# Substitutions in a minibinder against the acetolactate synthase small subunit

The starting design was a 75-residue minibinder that set a helix and a set of strands against the acetolactate synthase small subunit from Negativicutes. All structures and binding effects described here were computed, not measured.

Target sequence: MKQLLSIIAHNRPGVLSKITGLISRRGYNIDSLMSGTTEKPGYARLTITVDADDRTVDQISRQVEKISEVEKITVLKKETSALRSMLLIKVHAGDKRMEILQLAAAFRSHAIDITGDSMTFVNTGSEDKLHAFVNALRRYGIVEMVQTGVVALARGDEALILDGSRYEWPEQYDPAGGK

Starting design: GYREIRAEEPDGSMTVEDKEGIVKEPQRAALALVAELEREQATSENPADGFSVRIEKLPSGLYRVTGISIYFKRN

Folding the sequences together gives this model.
């Protein structure tokens, strides 16, 4: 069973390795990890997908929560969360550019680069959608591709935020803040 | 080995670089890659804004482990 952990932690060297090391030492398989800026400068949100049952993920969550740099952690359910991965995929185009563009449009993807011999697309969505898109493009010849891990937030009004209060954005957003 | 791929949105708002390996022991490789990306982020003159590690099982029974550094265009 795939479980989603959403974590807010200090954006310091060694913190993500400490978290992932703890999970791995407990014998659980990490499928993906995504780290990025949060609404509050100086902190990172980490989204980890693990293969674990509910009891085990609760145990992992309690252990991770004890790490001093970890401020908040929750388990997100796939059914009640917004989940996305990003895919970049480069394909041979040759004389089939318009066919490939029509196919990409059906998957709500757009080209970010076009050359005489290749086309590169960006697509965001669920793992299943992205897998289907890759398979549809395979017949043209995949030159290279890269896919991120999953980012996720709970749907609705539920939120994982610091101090239990809503964070007000500064007038100018600064994702590198809080060095 | 790993390789580097650069990609950009048409407006130049984001750049990604990736590292990829095909391995038998994906968990160990993923942990090593997290440590590498975290160290690079901490020591770089142009630190990544975020990063990602992903494991994909291949038909061969081996695994592709991909690490990605993400850079947003700065004002």
């Amino acid at each position: 069973m795939k479980q989603l952990l959403s974590i807010i932690a200090h954006n310091r060297p060694g913190v993500l390795s400490k978290i992932t090391g703890l999970i791995s030492r407990r014998g659980y398989n990490i499928d993906s990890l995504m780290s990025g800026t949060t609404e509050k400068p100086g902190y990172a949100r980490l989204t980890i997908t693990v293969d674990a049952d509910d009891r085990t993920v609760d145990q992992i969550s309690r252990q991770v929560e004890k790490i001093s740099e970890v401020e908040k952690i929750t388990v997100l359910k796939k059914e009640t969360s917004a989940l996305r991965s990003m895919l970049l995929i480069k394909v041979h185009a040759g004389d089939k550019r318009m066919e490939i563009l029509q196919l990409a449009a059906a998957f709500r993807s757009h080209a970010i680069d076009i050359t005489g011999d290749s086309m590169t697309f960006v697509n965001t969505g669920s793992e299943d959608k992205l897998h289907a898109f890759v398979n549809a493009l395979r017949r043209y010849g995949i030159v290279e591709m890269v896919q991120t891990g999953v980012v996720a937030l709970a749907r609705g009004d539920e939120a994982l935020i610091l101090d239990g209060s809503r964070y007000e954005w500064p007038e100018q957003y600064d994702p590198a803040g809080g060095k | 080995g790993y390789r580097e791929i650069r990609a950009e949105e048409p407006d130049g708002s984001m750049t990604v670089e990736d590292k990829e390996g095909i391995v038998k022991e994906p968990q160990r490789a993923a942990l090593a890659l997290v440590a590498e990306l975290e160290r690079e982020q901490a020591t770089s003159e142009n630190p990544a804004d975020g990063f990602s590690v992903r494991i994909e099982k291949l038909p061969s029974g081996l695994y592709r482990v991909t690490g990605i550094s993400i850079y947003f265009k700065r004002n």

The binder's third strand, from Phe51 to Ile55, paired with the target strand spanning Asp31 to Ser35. The binder helix lay along the target helix bearing Leu16, Thr20 and Ser24. The remaining binder strands covered a patch around target Met86, Leu88, Glu144 and Val146. Each round altered the binder in the best design so far, termed the incumbent.

## 1. Val34Tyr

The Val34Tyr variant was predicted to bind far more weakly than the starting design. Binder Val34 had rested against target Leu16 and Thr20, and the variant could not be placed reliably. An aromatic ring was probably too large for this space between helices.

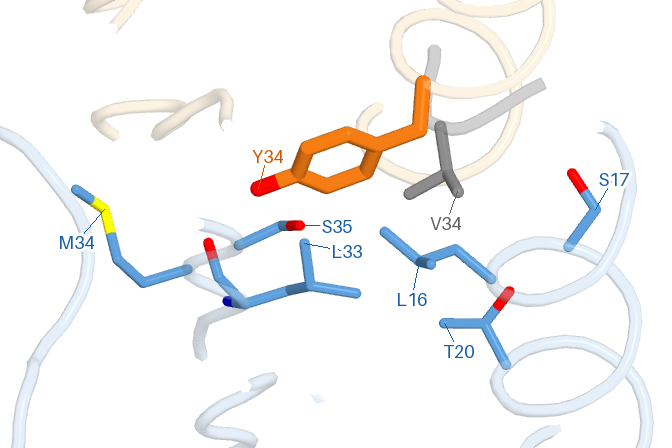
Val34Tyr overlaid on the earlier pose near target Leu16 and Thr20, with the old side chain gray, the new one orange and target residues blue. Each close-up shows one of several predicted models, with close polar atoms joined by dashes; the description keeps to bonds found in a majority of the models.

## 2. Gln27Leu/Ile55Met

Once Gln27Leu/Ile55Met was introduced, the modelled interaction weakened sharply. Binder Gln27 had touched target Asn29 and hydrogen-bonded to the backbone of target Ile30, while binder Ile55 paired with target Asp31 through the main chain. No dependable pose emerged. Leucine cannot form glutamine's side-chain bond, although either change could have been responsible.

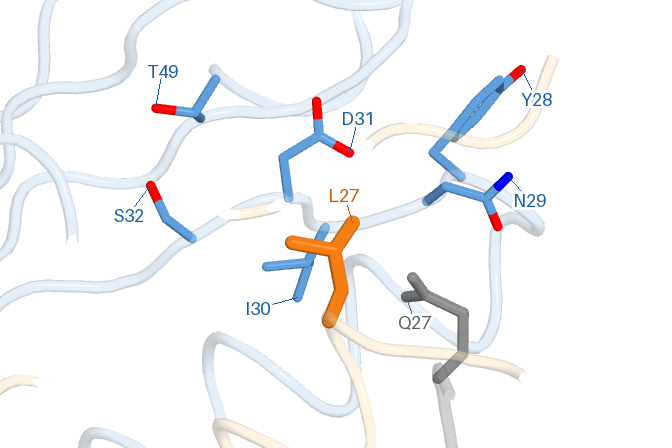
Gln27Leu overlaid on the earlier pose near target Asn29 and Ile30.

## 3. Glu38Gly/Ala48Val

The computed verdict on Glu38Gly/Ala48Val was a large loss in affinity. Binder Glu38 had hydrogen-bonded to the target backbone from Gly14 to Ser17 and to the Ser17 side chain. A carboxylate suits this site, since the first turn of a helix exposes unpaired amide groups. Binder Ala48 had no lasting contact, so removal of this helix cap was the likelier, though unisolated, reason that the variant lacked a credible pose.

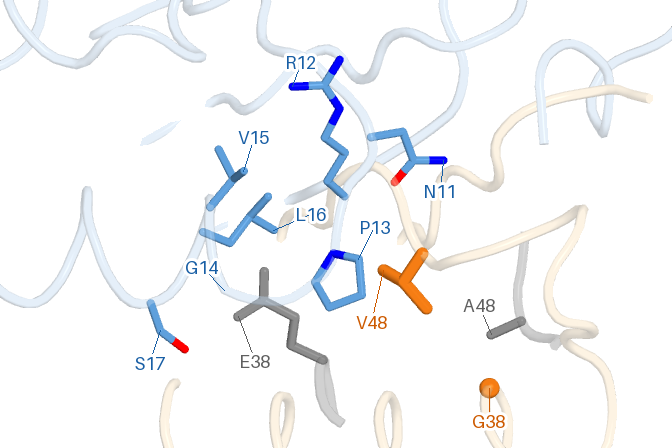
Glu38Gly/Ala48Val overlaid on the earlier pose, with target Asn11 to Ser17.

## 4. Glu20Gln/Phe51Leu

The Glu20Gln/Phe51Leu variant was expected to bind more strongly, and it became the incumbent. Binder Glu20 had only grazed target Met145, whereas glutamine, which can donate a hydrogen bond, bonded to its backbone. Binder Leu51 kept the pairing with target Ser35 and the contact with Leu16, but lost phenylalanine's contact with Leu33. Elsewhere, binder Val16 reached target Leu88, and binder Val34 parted from target Thr20. Neither change could be credited alone.

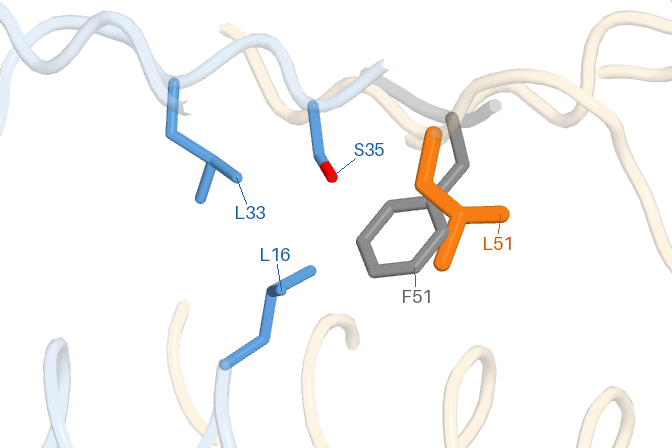
Phe51Leu beside target Leu16, Leu33 and Ser35.

## 5. Val34Gln/Val53Leu

With Val34Gln/Val53Leu in place, the predicted interaction weakened greatly. Binder Val34 had lain against target Leu16, and binder Val53 had both paired with and packed against target Leu33. The variant had no trustworthy placement, perhaps because longer side chains, one of them polar, fitted poorly against these leucines.

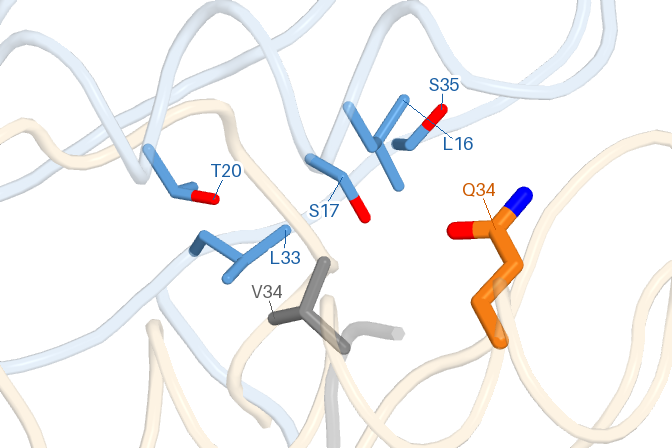
Val34Gln overlaid on the earlier pose near target Leu16 and Thr20.

## 6. Gln27Val/Ala42Gly

For Gln27Val/Ala42Gly, the prediction was a steep fall in affinity. Binder Gln27 had engaged target Asn29 and Ile30, and binder Ala42 had touched target Pro13. Valine lacks the hydrogen-bonding amide, while glycine removes a methyl group and tends to loosen helices. Either might explain why no convincing complex was obtained.

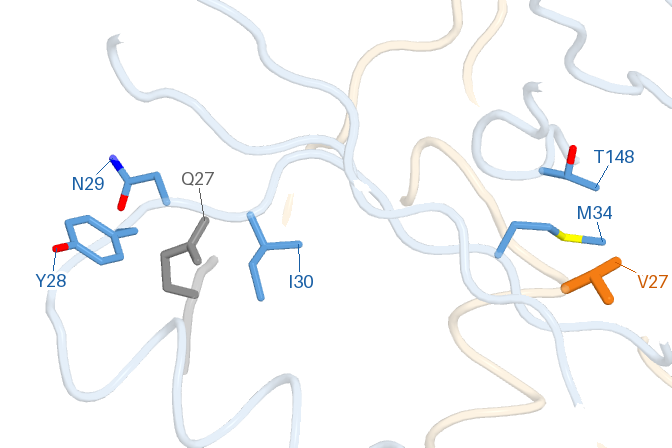
Gln27Val overlaid on the earlier pose near target Tyr28, Asn29 and Ile30.

## 7. Ala7Ile

The Ala7Ile variant was predicted to bind much less well than the incumbent. Binder Ala7, in the first strand, had by then only brushed target Ile112, and the variant's position was uncertain. So faint a contact did not explain the result, though crowding by the branched side chain was possible.

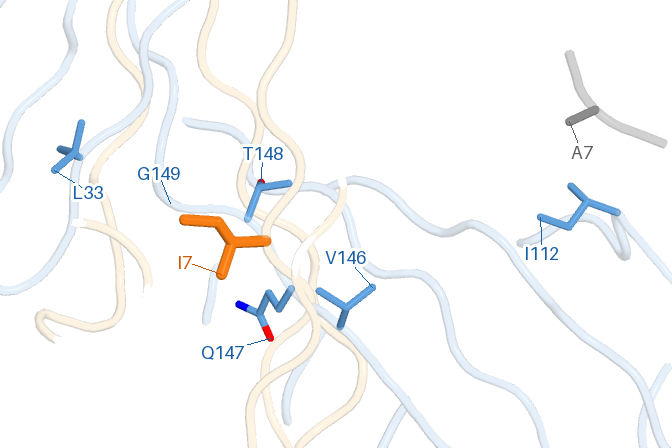
Ala7Ile overlaid on the earlier pose, with target Ile112, Val146 and Thr148.

## 8. Glu9Arg

After Glu9Arg was introduced, the modelled interaction persisted essentially unaltered, and the incumbent stayed. Binder Glu9, in a loop, had scarcely reached target Ile112, and arginine found no stable partner. The charge reversal was presumably tolerated because it lay at the margin of the interface.

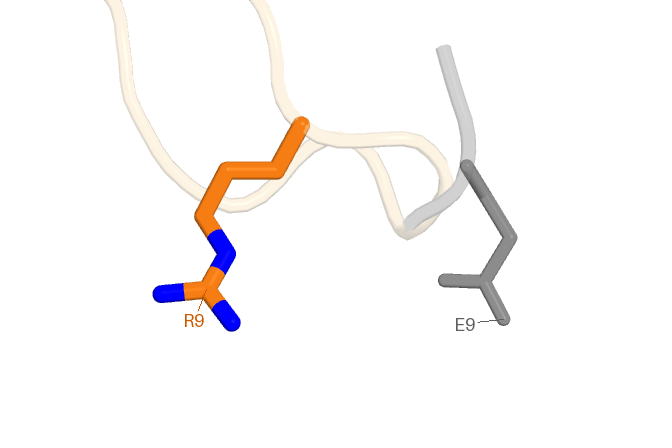
Glu9Arg with the earlier binder overlaid on the new pose and no target residue near enough to draw.

## 9. Ile5Trp

The calculations pointed to a large loss in affinity for Ile5Trp. Binder Ile5 had made glancing contact with target Met86 and Leu88, and tryptophan left the complex poorly defined. Light contact apparently did not imply room for an indole ring.

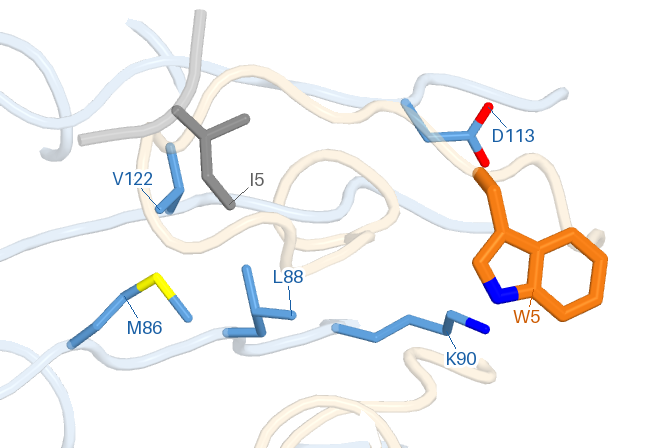
Ile5Trp overlaid on the earlier pose near target Met86 and Leu88.

## 10. Gln27Leu/Ile55Lys

The Gln27Leu/Ile55Lys variant was expected to bind far more weakly. Binder Gln27 and Ile55 had bonded to the target backbone at Ile30 and Asp31, respectively, and no reliable arrangement replaced this one. Every variant lacking Gln27 had fared badly, suggesting that its amide mattered, but each carried a second change.

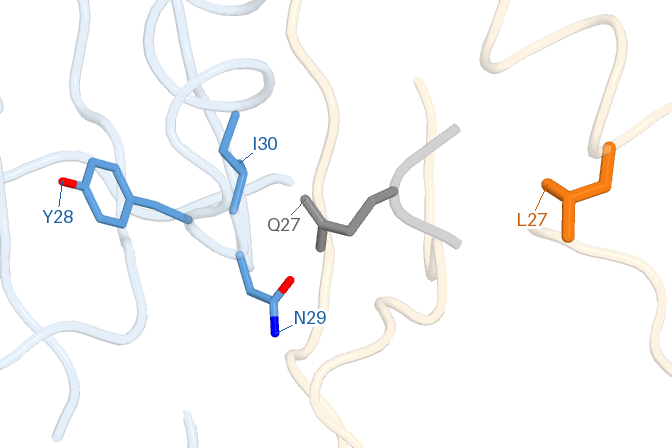
Gln27Leu overlaid on the earlier pose beside target Tyr28 to Ile30.

## 11. Leu31Tyr/Glu38Trp

Once Leu31Tyr/Glu38Trp was introduced, the computed interaction weakened severely. Binder Leu31 had covered target Thr20 and Ser24, while binder Glu38 capped the same target helix. The variant found no settled pose. Loss of the cap would agree with round 3, although added bulk at either position might also have contributed.

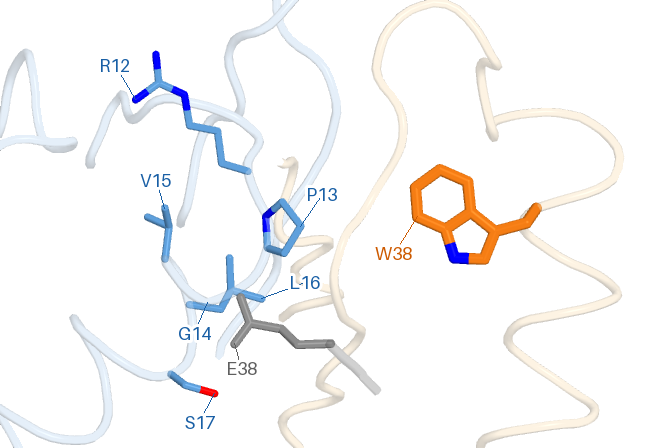
Glu38Trp overlaid on the earlier pose near target Gly14 to Ser17.

## 12. Gly50Met

The prediction for Gly50Met was a gain in affinity, and the change was carried forward. Binder Gly50 had barely met target Ser35 and Gly36, whereas methionine lay against target Met34 and Gly36. Its flexible, nonpolar side chain probably covered surface left vacant beside the paired strands.

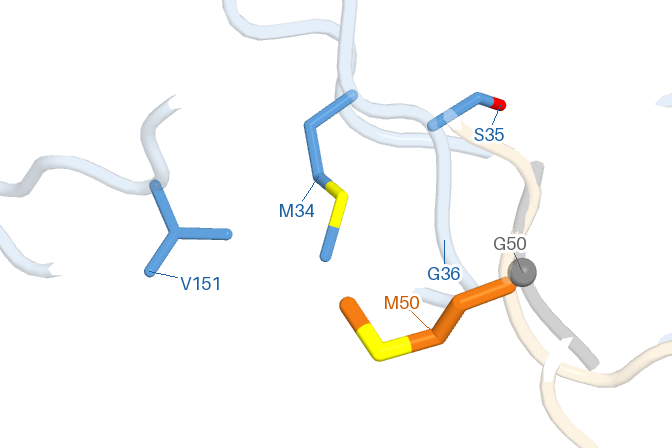
Gly50Met beside target Met34, Ser35 and Gly36.

## 13. Leu51Glu

The Leu51Glu variant was predicted to bind far more weakly than the new incumbent. Binder Leu51 had paired with the backbone of target Ser35, but glutamate held no steady contact and the binder shifted. Binder Ser52 and Arg54 also lost their packing against target Thr148 and Ser32, respectively. Since phenylalanine and leucine had both supported the pairing, the position seemed to need a nonpolar side chain.

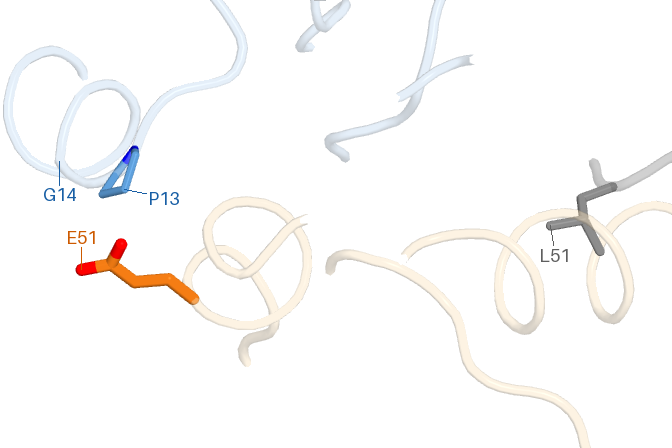
Leu51Glu with the earlier binder overlaid on the new pose, near target Pro13 and Gly14.

## 14. Thr43Val

With Thr43Val, the modelled interaction remained about the same, and the change was not kept. Neither residue at this binder helix position made sustained contact with the target, which probably made the exchange of a hydroxyl for a methyl group immaterial.

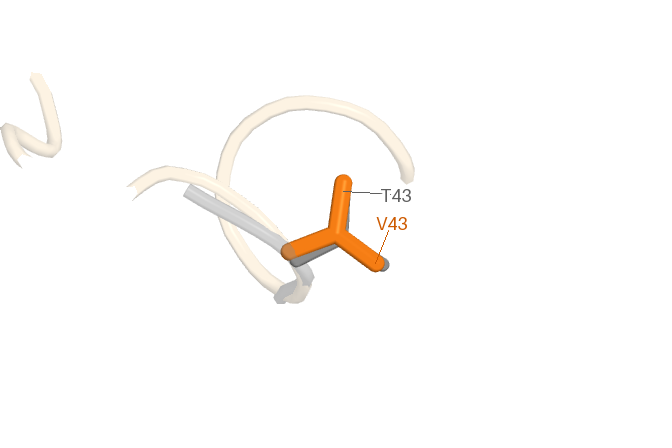
Thr43Val, with no target residue near enough to draw.

## 15. Ala42Phe

Ala42Phe made no real difference to predicted affinity, so the incumbent stood. Binder Ala42 had touched target Pro13, and phenylalanine extended that contact to target Asn11 and Arg12. Binder Val34 also regained target Thr20. The contacts did not explain why this broader coverage brought no benefit.

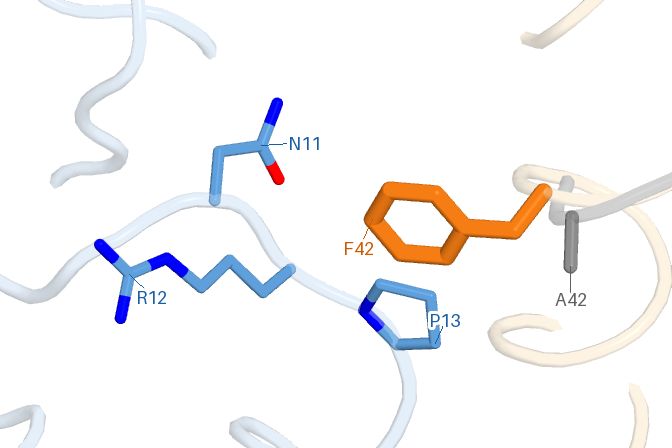
Ala42Phe beside target Asn11, Arg12 and Pro13.

## 16. Asp18Ala

The Asp18Ala variant was expected to bind more strongly, and it replaced the incumbent. Both residues lay against target Val146, but alanine presumably spared the cost of holding a charge beside a hydrophobic side chain. Contacts gained elsewhere may have helped: binder Ile5 reached target Val146, binder Glu9 hydrogen-bonded to target His110, and binder Val34 met target Ser17.

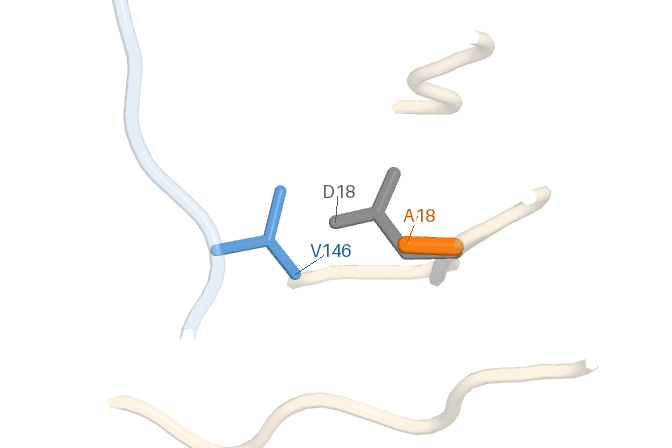
Asp18Ala beside target Val146.

## 17. Glu9Asp

Once Glu9Asp was introduced, the computed interaction was little altered, and the change was not adopted. The shorter aspartate lost the hydrogen bond to target His110 and only skimmed target Ile112. That bond therefore appeared to contribute little.

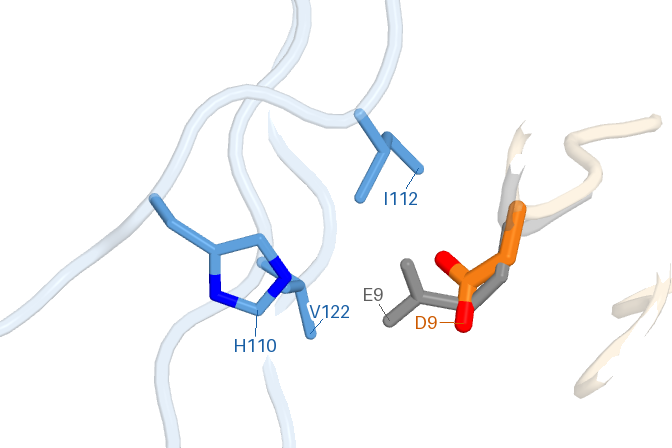
Glu9Asp near target His110, Ile112 and Val122.

## The resulting design and the target's preferences

The best design carried Asp18Ala/Glu20Gln/Gly50Met/Phe51Leu. It was predicted to bind far better than the starting design, and its interface was modelled with confidence.

Final design: GYREIRAEEPDGSMTVEAKQGIVKEPQRAALALVAELEREQATSENPADMLSVRIEKLPSGLYRVTGISIYFKRN

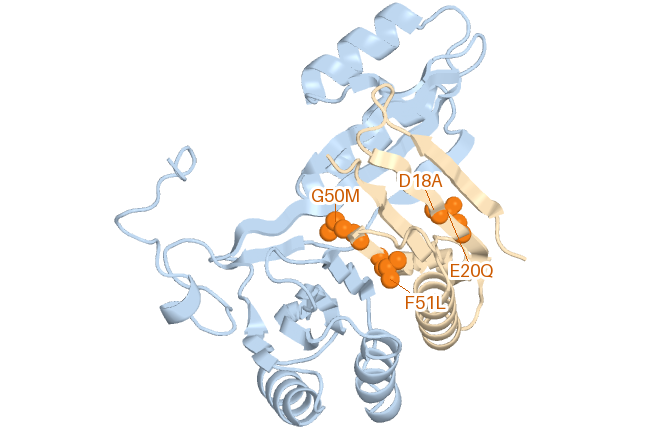
The whole final complex, with the target pale blue, the binder pale orange and side chains differing from the start as orange spheres.

The predictions favored a binder whose third strand paired with the target from Asp31 to Thr37. Along that binder strand, they favored methionine at position 50, a nonpolar residue rather than glutamate at 51, and the retained Val53. Salt bridges from binder Arg54 to target Glu127 and from binder Arg3 to target Glu144 were present but untested.

On the binder helix, the favored arrangement had glutamate at 38 to cap the target helix, a compact hydrophobic residue at 34, leucine at 31 and a hydrogen-bonding glutamine at 27. Of these positions, only 34 was varied alone. Facing target Met145 and Val146, the predictions preferred a small nonpolar residue at binder position 18 and, less certainly, a neutral amide at 20.

The calculations argued against added bulk at binder positions 5, 7 and 34, and against removing the side chains that bonded to the target backbone. The substitutions tried alone at binder positions 9, 42 and 43 left predicted binding much as it was, even when they added or removed a contact.